The target was a head-tail connector protein, one of the phage proteins that join the capsid to the tail; the chain modelled may be a single domain of it. Its sequence was:
MIDVSETLLKQFKDKLHILHDDEDDNLKRLLSFSYSVLCEKCGFFDIENNEQGKSLVFERARYEYNDKLEYFDINFLGEISSLLIRLEKERRTETSED

The binder was a minibinder of 79 residues, and the starting sequence was:
GPKFYTEEEAKEIAREALRVIKELRKEQNWSLRPTLIPLEKVGDKTNYNALVAGVNEKGEEFATVFTMEELIQLIKENQ

Co-folded model of the target and the binder:
Amino acid sequence: MIDVSETLLKQFKDKLHILHDDEDDNLKRLLSFSYSVLCEKCGFFDIENNEQGKSLVFERARYEYNDKLEYFDINFLGEISSLLIRLEKERRTETSED
Amino acid sequence: GPKFYTEEEAKEIAREALRVIKELRKEQNWSLRPTLIPLEKVGDKTNYNALVAGVNEKGEEFATVFTMEELIQLIKENQ
């Protein structure tokens, strides 16, 4: 679980067109949980430095917020696969000496 | 028809299948990761597919979706 920054929360709220602060704690929880799940599925990434991963975290959180979570994995299978492969490539170059 | 598993059961099947896949491909040093894809839930169990994806030391990519039954068959064939 990560500590969701106010900047990240604002970006998510802008995507969903949420103008009030009444749900902020809940939205942070959705984002933090979605980040953890995507790291489990695809591998670790820094959400502040990976726009591909951040986009998927936002989409999963949006699906859950709109009570559509059961469709997320099917609808984003290609994007999940793409992030996974990119992170595995990054992991291999980090451990390569040559 | 499809069979249904708890998340823990599906993870164990995927982990074992991944071990077999890596052994069959060991000369190319694959880095692979299994990802469960939930489809239909019945009670406290779920029908899953598994995305197995990753890369080898040459940068070649692998991404294939398996049913749980296909993974179980793969495990059986390589015991």

The site lay on the target's helices, with Cys39 to Cys42 on one side, Gly43 in the loop beyond, and residues between Asp73 and Arg92 on the other. It offered a greasy strip (Ile74, Leu77, Ile80, Leu84, Ile85) edged with charge: Glu40, Asp73 and Glu88 were acidic, Lys41, Lys89, Arg91 and Arg92 basic. The starting binder met it mainly with three strands. Its Arg33, Thr35 and Leu36 hydrogen-bonded to Glu40 and Lys41, its Ile37, Leu51 and Ala53 covered the greasy strip, and its Lys11 and Glu61 formed salt bridges with Glu40 and Lys89. Structures and outcomes alike were computed, and no experiment stands behind either.

The first design to consider carried R33G, L39F and E57R together. It was predicted to bind far worse, so the starting design remained the working design. The binder's Arg33, on the first strand, had hydrogen-bonded to the backbone of the target's Glu40 and lain against Cys42 and Leu84; Leu39 had covered Ile74, and Glu57 had grazed Arg92. The new complex could not be placed reliably. Glycine has no side chain to replace arginine's contacts, which may have contributed, but the three swaps were not separated.

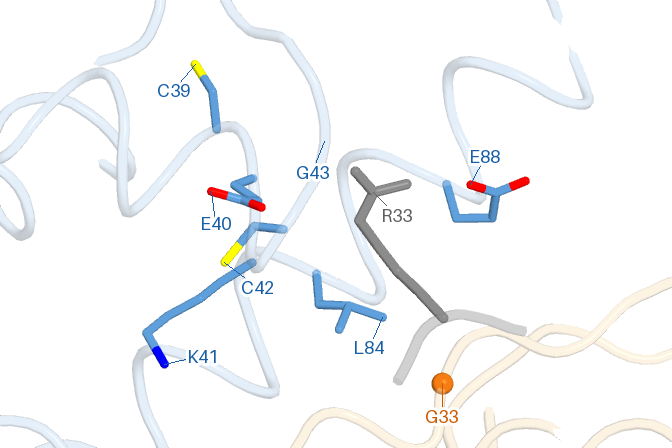
Close-up of R33G, with the old side chain in gray, the new one in orange and the target's residues, among them Glu40, Cys42 and Leu84, in blue. Here and below, any dashes link polar atoms that lie close in one sampled model; a bond that most other predictions lack is treated as absent in the text.

If the binder took on F62M, its engagement with the target would likely be enhanced, and the swap was carried forward. Position 62, on the third strand, only skimmed the target's Ile85, as phenylalanine and as methionine alike. The contacts therefore did not explain the gain.

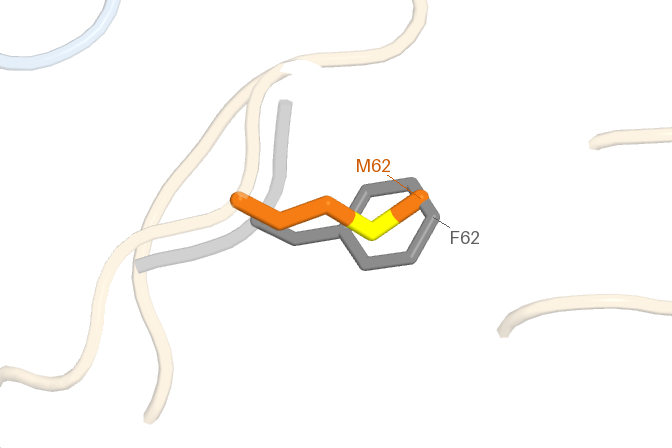
Close-up of F62M, with no target residue near enough to be drawn.

With T35W in place, the target was predicted to be engaged far worse than by the working design, and the swap was dropped. Thr35, on the first strand, had hydrogen-bonded to the backbone of the target's Lys41 and rested on that residue. Trp35 touched more of the target, including Cys42 and Ile80, and hydrogen-bonded to Asp73. Yet the salt bridge from the binder's Lys11 to Glu40 and the backbone hydrogen bond from Leu36 to Lys41 both disappeared. The much larger side chain probably disturbed its neighbours.

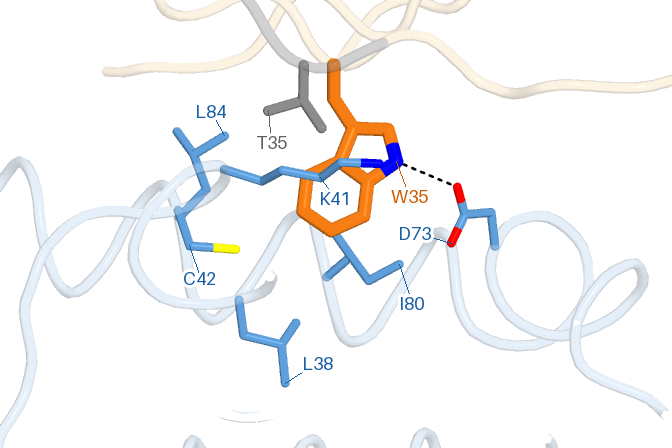
Close-up of T35W beside the target's Lys41, Cys42, Asp73 and Ile80.

What N47P, F66Y and E69D together did to predicted binding, relative to the working design, was improve it, and all three were kept. Position 47 sat in a loop, 66 on the third strand and 69 on the second helix, none in steady contact with the target before or after. Thr35 even lost its hydrogen bond to the backbone of Lys41. The contacts gave no reason for the gain, and the swaps could not be ranked against one another.

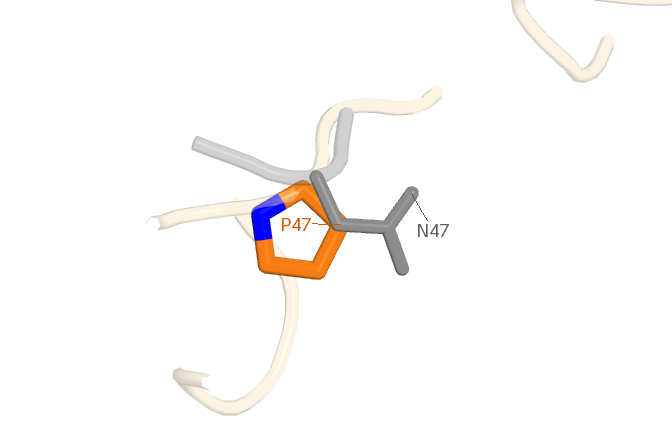
Close-up of N47P, with no target residue near enough to be drawn.

Against the target, the design with N56G, E57D and E61P was predicted to perform far worse than the working design, which stayed unchanged. Glu61, on the third strand, had lain along the target's Ile85 and Lys89 and paired its charge with the lysine; Asn56 and Glu57 had only brushed Arg92. The variant had no dependable pose. Proline cannot form a salt bridge with Lys89, a likely part of the loss, though the other two swaps may have shared in it.

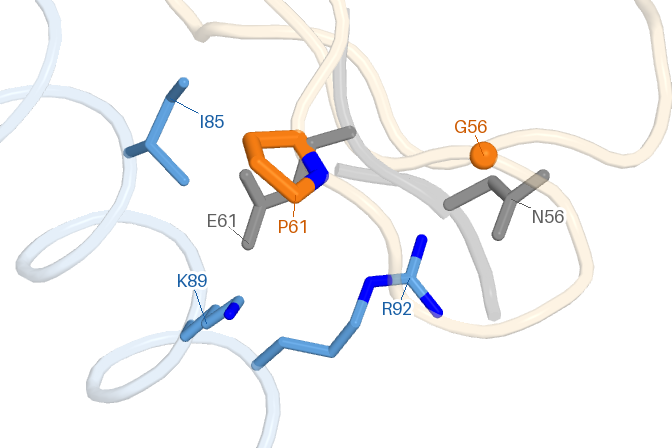
Close-up of E61P and N56G, laid onto the earlier design's pose, near the target's Ile85, Lys89 and Arg92.

With V20A and T46V, the binder was predicted to hold the target about as firmly as before, and neither swap was adopted. Val20 lay on the first helix and Thr46 in a loop, both without steady target contact, and the replacements made none. Small changes in size and polarity away from the interface plausibly mattered little.

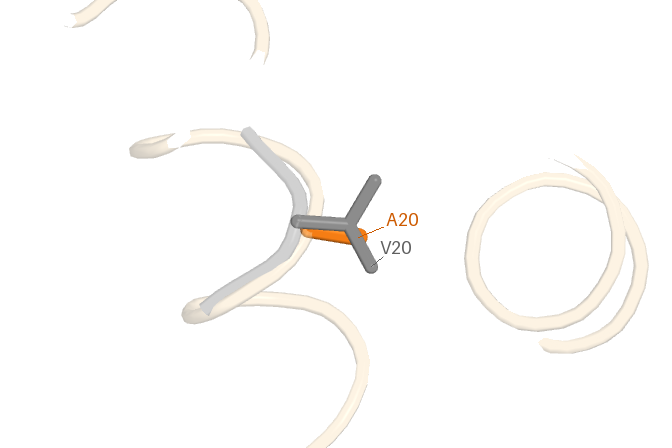
Close-up of V20A, with no target residue near enough to be drawn.

The next design carried a single swap, E7K. It was predicted to hurt binding severely and was rejected. Glu7, on the first helix, had no steady contact with the target, so no lost interaction accounted for the result, yet the complex no longer had a trustworthy pose. Reversing the charge may have upset the binder itself, but the contacts could not show this.

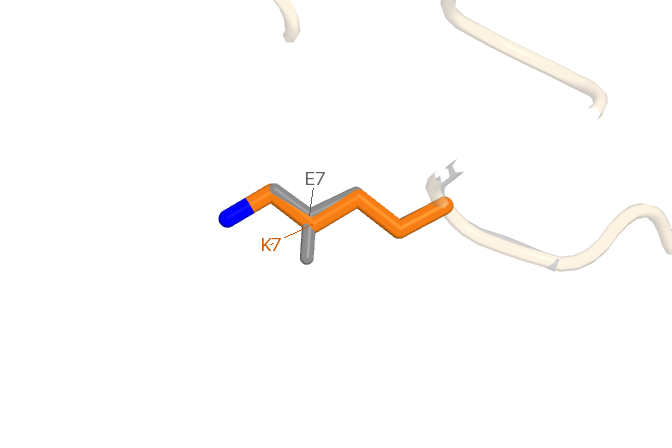
Close-up of E7K, laid onto the earlier design's pose, with no target residue near enough to be drawn.

If the binder took on E57Q, its engagement with the target would likely be preserved, at about the same level; the working design kept its glutamate. In its loop, residue 57 grazed the target's Arg92 in either form. Glutamine is similar in size but uncharged, which suggests that the negative charge contributed little here.

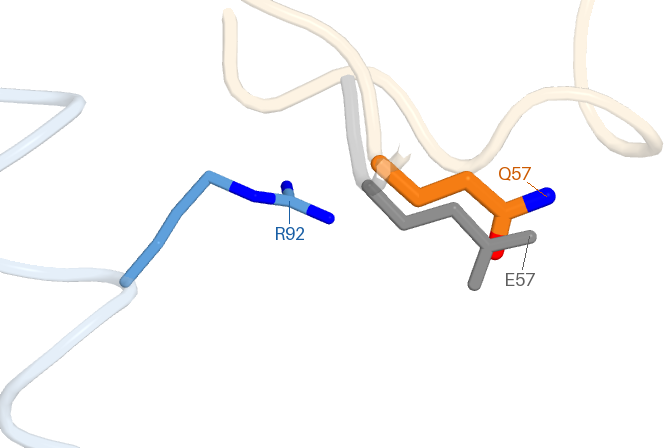
Close-up of E57Q beside the target's Arg92.

With E57A and M62L in place, the target was predicted to be engaged far worse than by the working design, and both were discarded. Ala57 still grazed Arg92 and Leu62 still grazed Ile85, much as Glu57 and Met62 had. Nothing in the contacts explained so large a loss, nor which swap caused it.

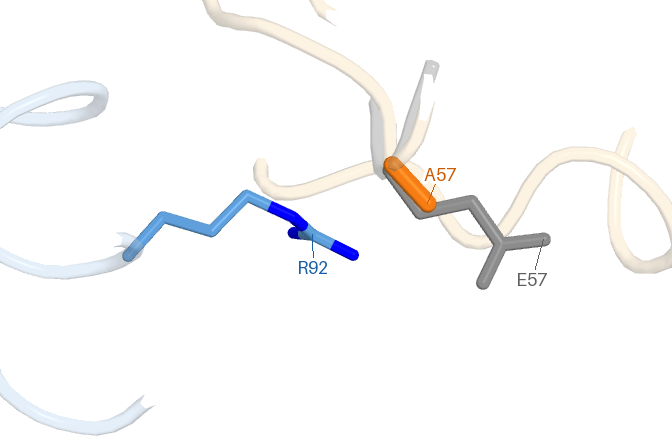
Close-up of E57A beside the target's Arg92.

What L36F and I37V together did to predicted binding, relative to the working design, was reduce it greatly, so neither was kept. Both positions lay on the first strand. Phe36 retained the backbone hydrogen bond to the target's Lys41, and Thr35 regained its own bond to that residue's backbone. Val37, however, merely skimmed Leu77, where Ile37 had sat firmly, and Lys11 lost its salt bridge with Glu40. Valine's smaller side chain may have covered the greasy strip less well.

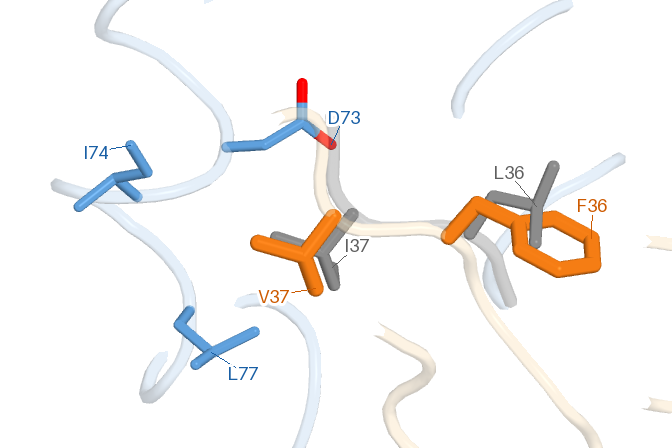
Close-up of I37V and L36F near the target's Asp73, Ile74 and Leu77.

Against the target, the design with R33L, G54F and E57D was predicted to perform far worse than the working design, and it was set aside. Arg33 had supplied the hydrogen bond to the backbone of Glu40 and contacts with Cys42 and Leu84. Gly54, on the second strand, had lightly touched Leu84, Ile85 and Glu88, and Glu57 had grazed Arg92. No reliable pose remained. Leucine is greasy but cannot make arginine's hydrogen bond, a possible factor among three inseparable swaps.

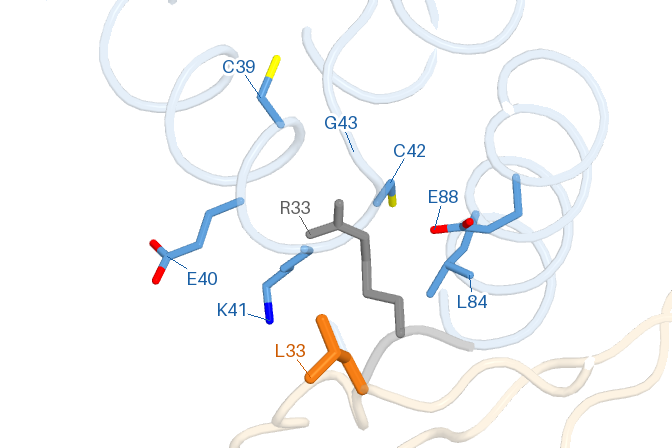
Close-up of R33L, laid onto the earlier design's pose, near target residues including Glu40, Cys42 and Leu84.

With K11I, L36D and E61N, the binder was predicted to hold the target far less firmly, and the working design stood. Lys11, on the first helix, had paired with the target's Glu40, Leu36 had made its backbone bond to Lys41, and Glu61 had paired with Lys89. The new pose was unreliable. Neither isoleucine nor asparagine carries a charge, so both salt bridges became impossible, which probably contributed; the share due to L36D was unknown.

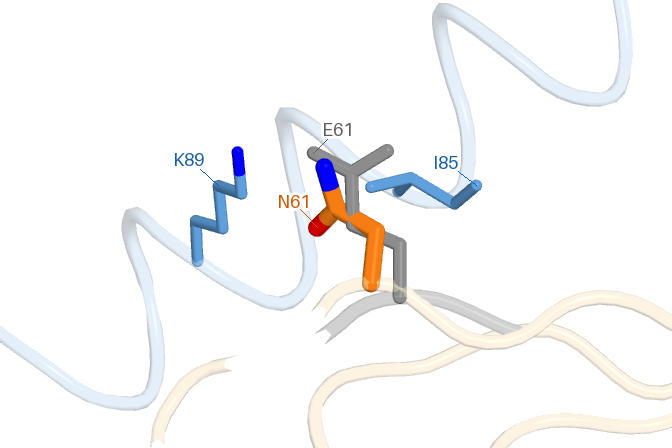
Close-up of E61N, laid onto the earlier design's pose, near the target's Ile85 and Lys89.

Another design paired L36T with E61D. It was predicted to hurt binding, and neither swap was carried forward. Thr36 kept the backbone hydrogen bond to Lys41. Asp61 kept the salt bridge with Lys89 and its place against Ile85, but no longer lay along the lysine, as might be expected of a shorter side chain. Val55 gained contact with Arg92 while Ser31 lost its hydrogen bond there. The two swaps remained entangled.

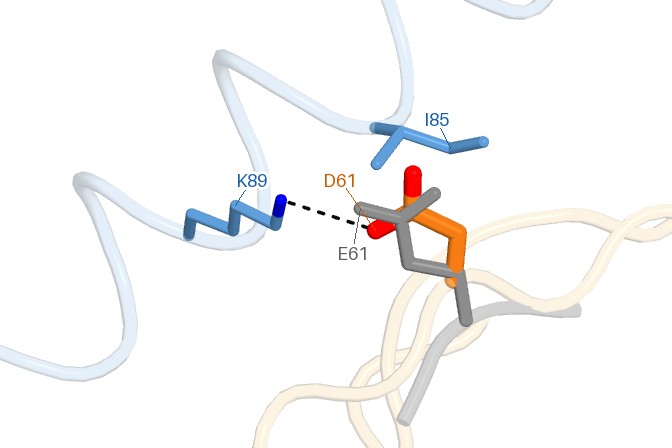
Close-up of E61D beside the target's Ile85 and Lys89.

If the binder took on Q28E and P34A, its engagement with the target would likely be enhanced, and both joined the working design. Position 28 ended the first helix and 34 lay on the first strand, neither in steady target contact in either form. Nearby, though, Ser31 came to rest on Glu88, and Thr35 hydrogen-bonded to Lys41. Replacing proline with alanine may have let the strand settle better, but the pair was never split.

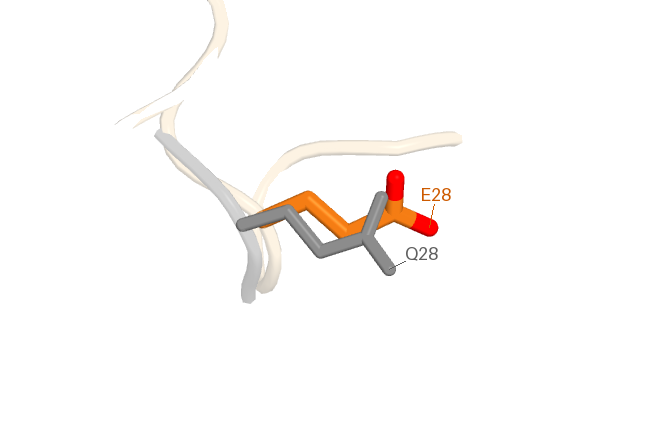
Close-up of Q28E, with no target residue near enough to be drawn.

With L39N and L51I in place, the target was predicted to be engaged worse than by the working design, which was retained. Residue 39 grazed the target's Ile74 in both forms, while residue 51, on the second strand, moved its main contact from Ser81 to Leu77. Polar asparagine suits a greasy neighbour like Ile74 poorly, a possible reason, though L51I could equally have been responsible.

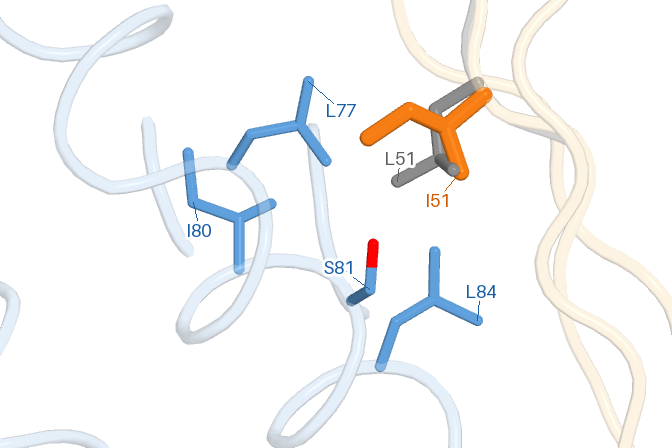
Close-up of L51I near the target's Leu77, Ile80, Ser81 and Leu84.

What T35Q did to predicted binding, relative to the working design, was reduce it greatly, and the threonine stayed. Gln35 still lay against the target's Lys41 and hydrogen-bonded to its backbone, and Arg33 gained a salt bridge with Glu88. Against that, Lys11 lost its salt bridge with Glu40, and Ser31 came away from Glu88 and Arg92. Glutamine, like tryptophan, is larger than threonine, and its bulk may have shifted the surroundings.

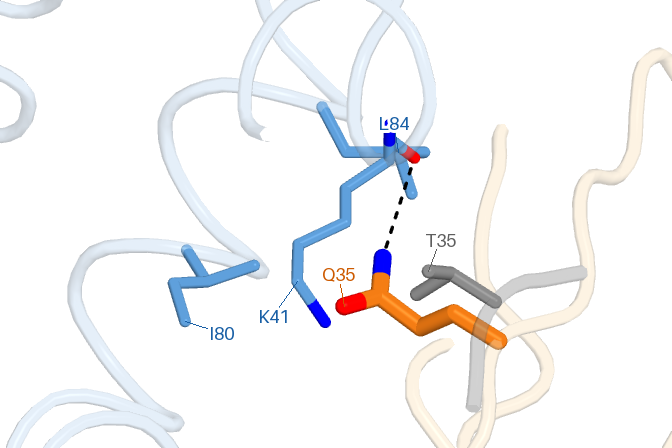
Close-up of T35Q near the target's Lys41, Ile80 and Leu84.

Against the target, the design with N29D and E57W was predicted to perform about on par with the working design, so neither swap was taken up. Asp29, in the loop before the first strand, kept the backbone hydrogen bond to Arg92 and added a salt bridge with it; Trp57 grazed the same arginine, as Glu57 had. The extra charge pairing perhaps added little where a hydrogen bond already held.

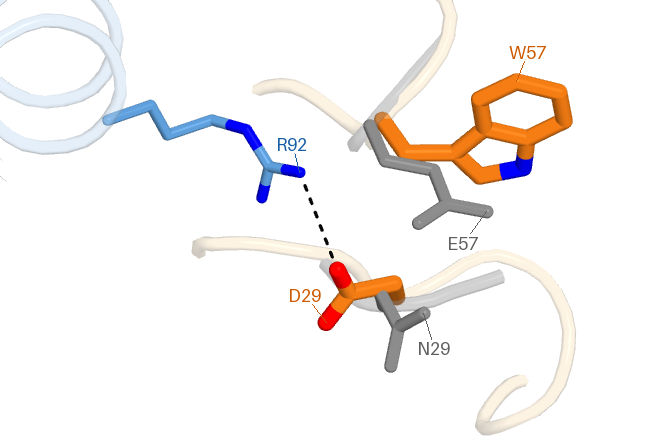
Close-up of N29D and E57W beside the target's Arg92.

The best design overall was therefore the one carrying F62M, N47P, F66Y, E69D, Q28E and P34A, predicted to bind far better than the start. Its sequence was:
GPKFYTEEEAKEIAREALRVIKELRKEENWSLRATLIPLEKVGDKTPYNALVAGVNEKGEEMATVYTMDELIQLIKENQ

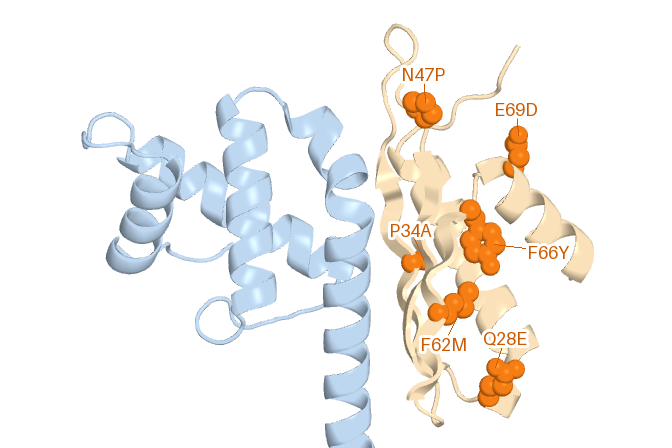
The whole final complex, with the target in pale blue, the binder in pale orange and the side chains that differ from the start as orange spheres.

For this target, the predictions favored a first strand left largely intact. Position 35 gave the clearest lesson: it wanted a small, polar threonine beside Lys41, since tryptophan and glutamine each failed alone. Arginine was favored at 33, near Glu40, Cys42 and Leu84, and a full-sized greasy side chain at 37, against Leu77, though their replacements were tried only in company. Leucine at 36 was the safe choice for the same reason, even though its hydrogen bond came from the backbone. Lysine at 11 suited Glu40, and glutamate at 61 suited Lys89 and Ile85; aspartate, tried beside L36T, was no improvement. Greasy residues at 51, 53 and 55 covered the helix from Leu77 to Arg92, although only position 51 was tested, and not alone.

Position 57 was more forgiving, as glutamine there changed little. The things to avoid were bulk at 35, lost charge at 11 or 61, and a reversed charge at 7, which was harmful on its own despite touching nothing. Every predicted gain came from positions with little or no direct contact, so residues beyond the interface deserve testing too, preferably one at a time.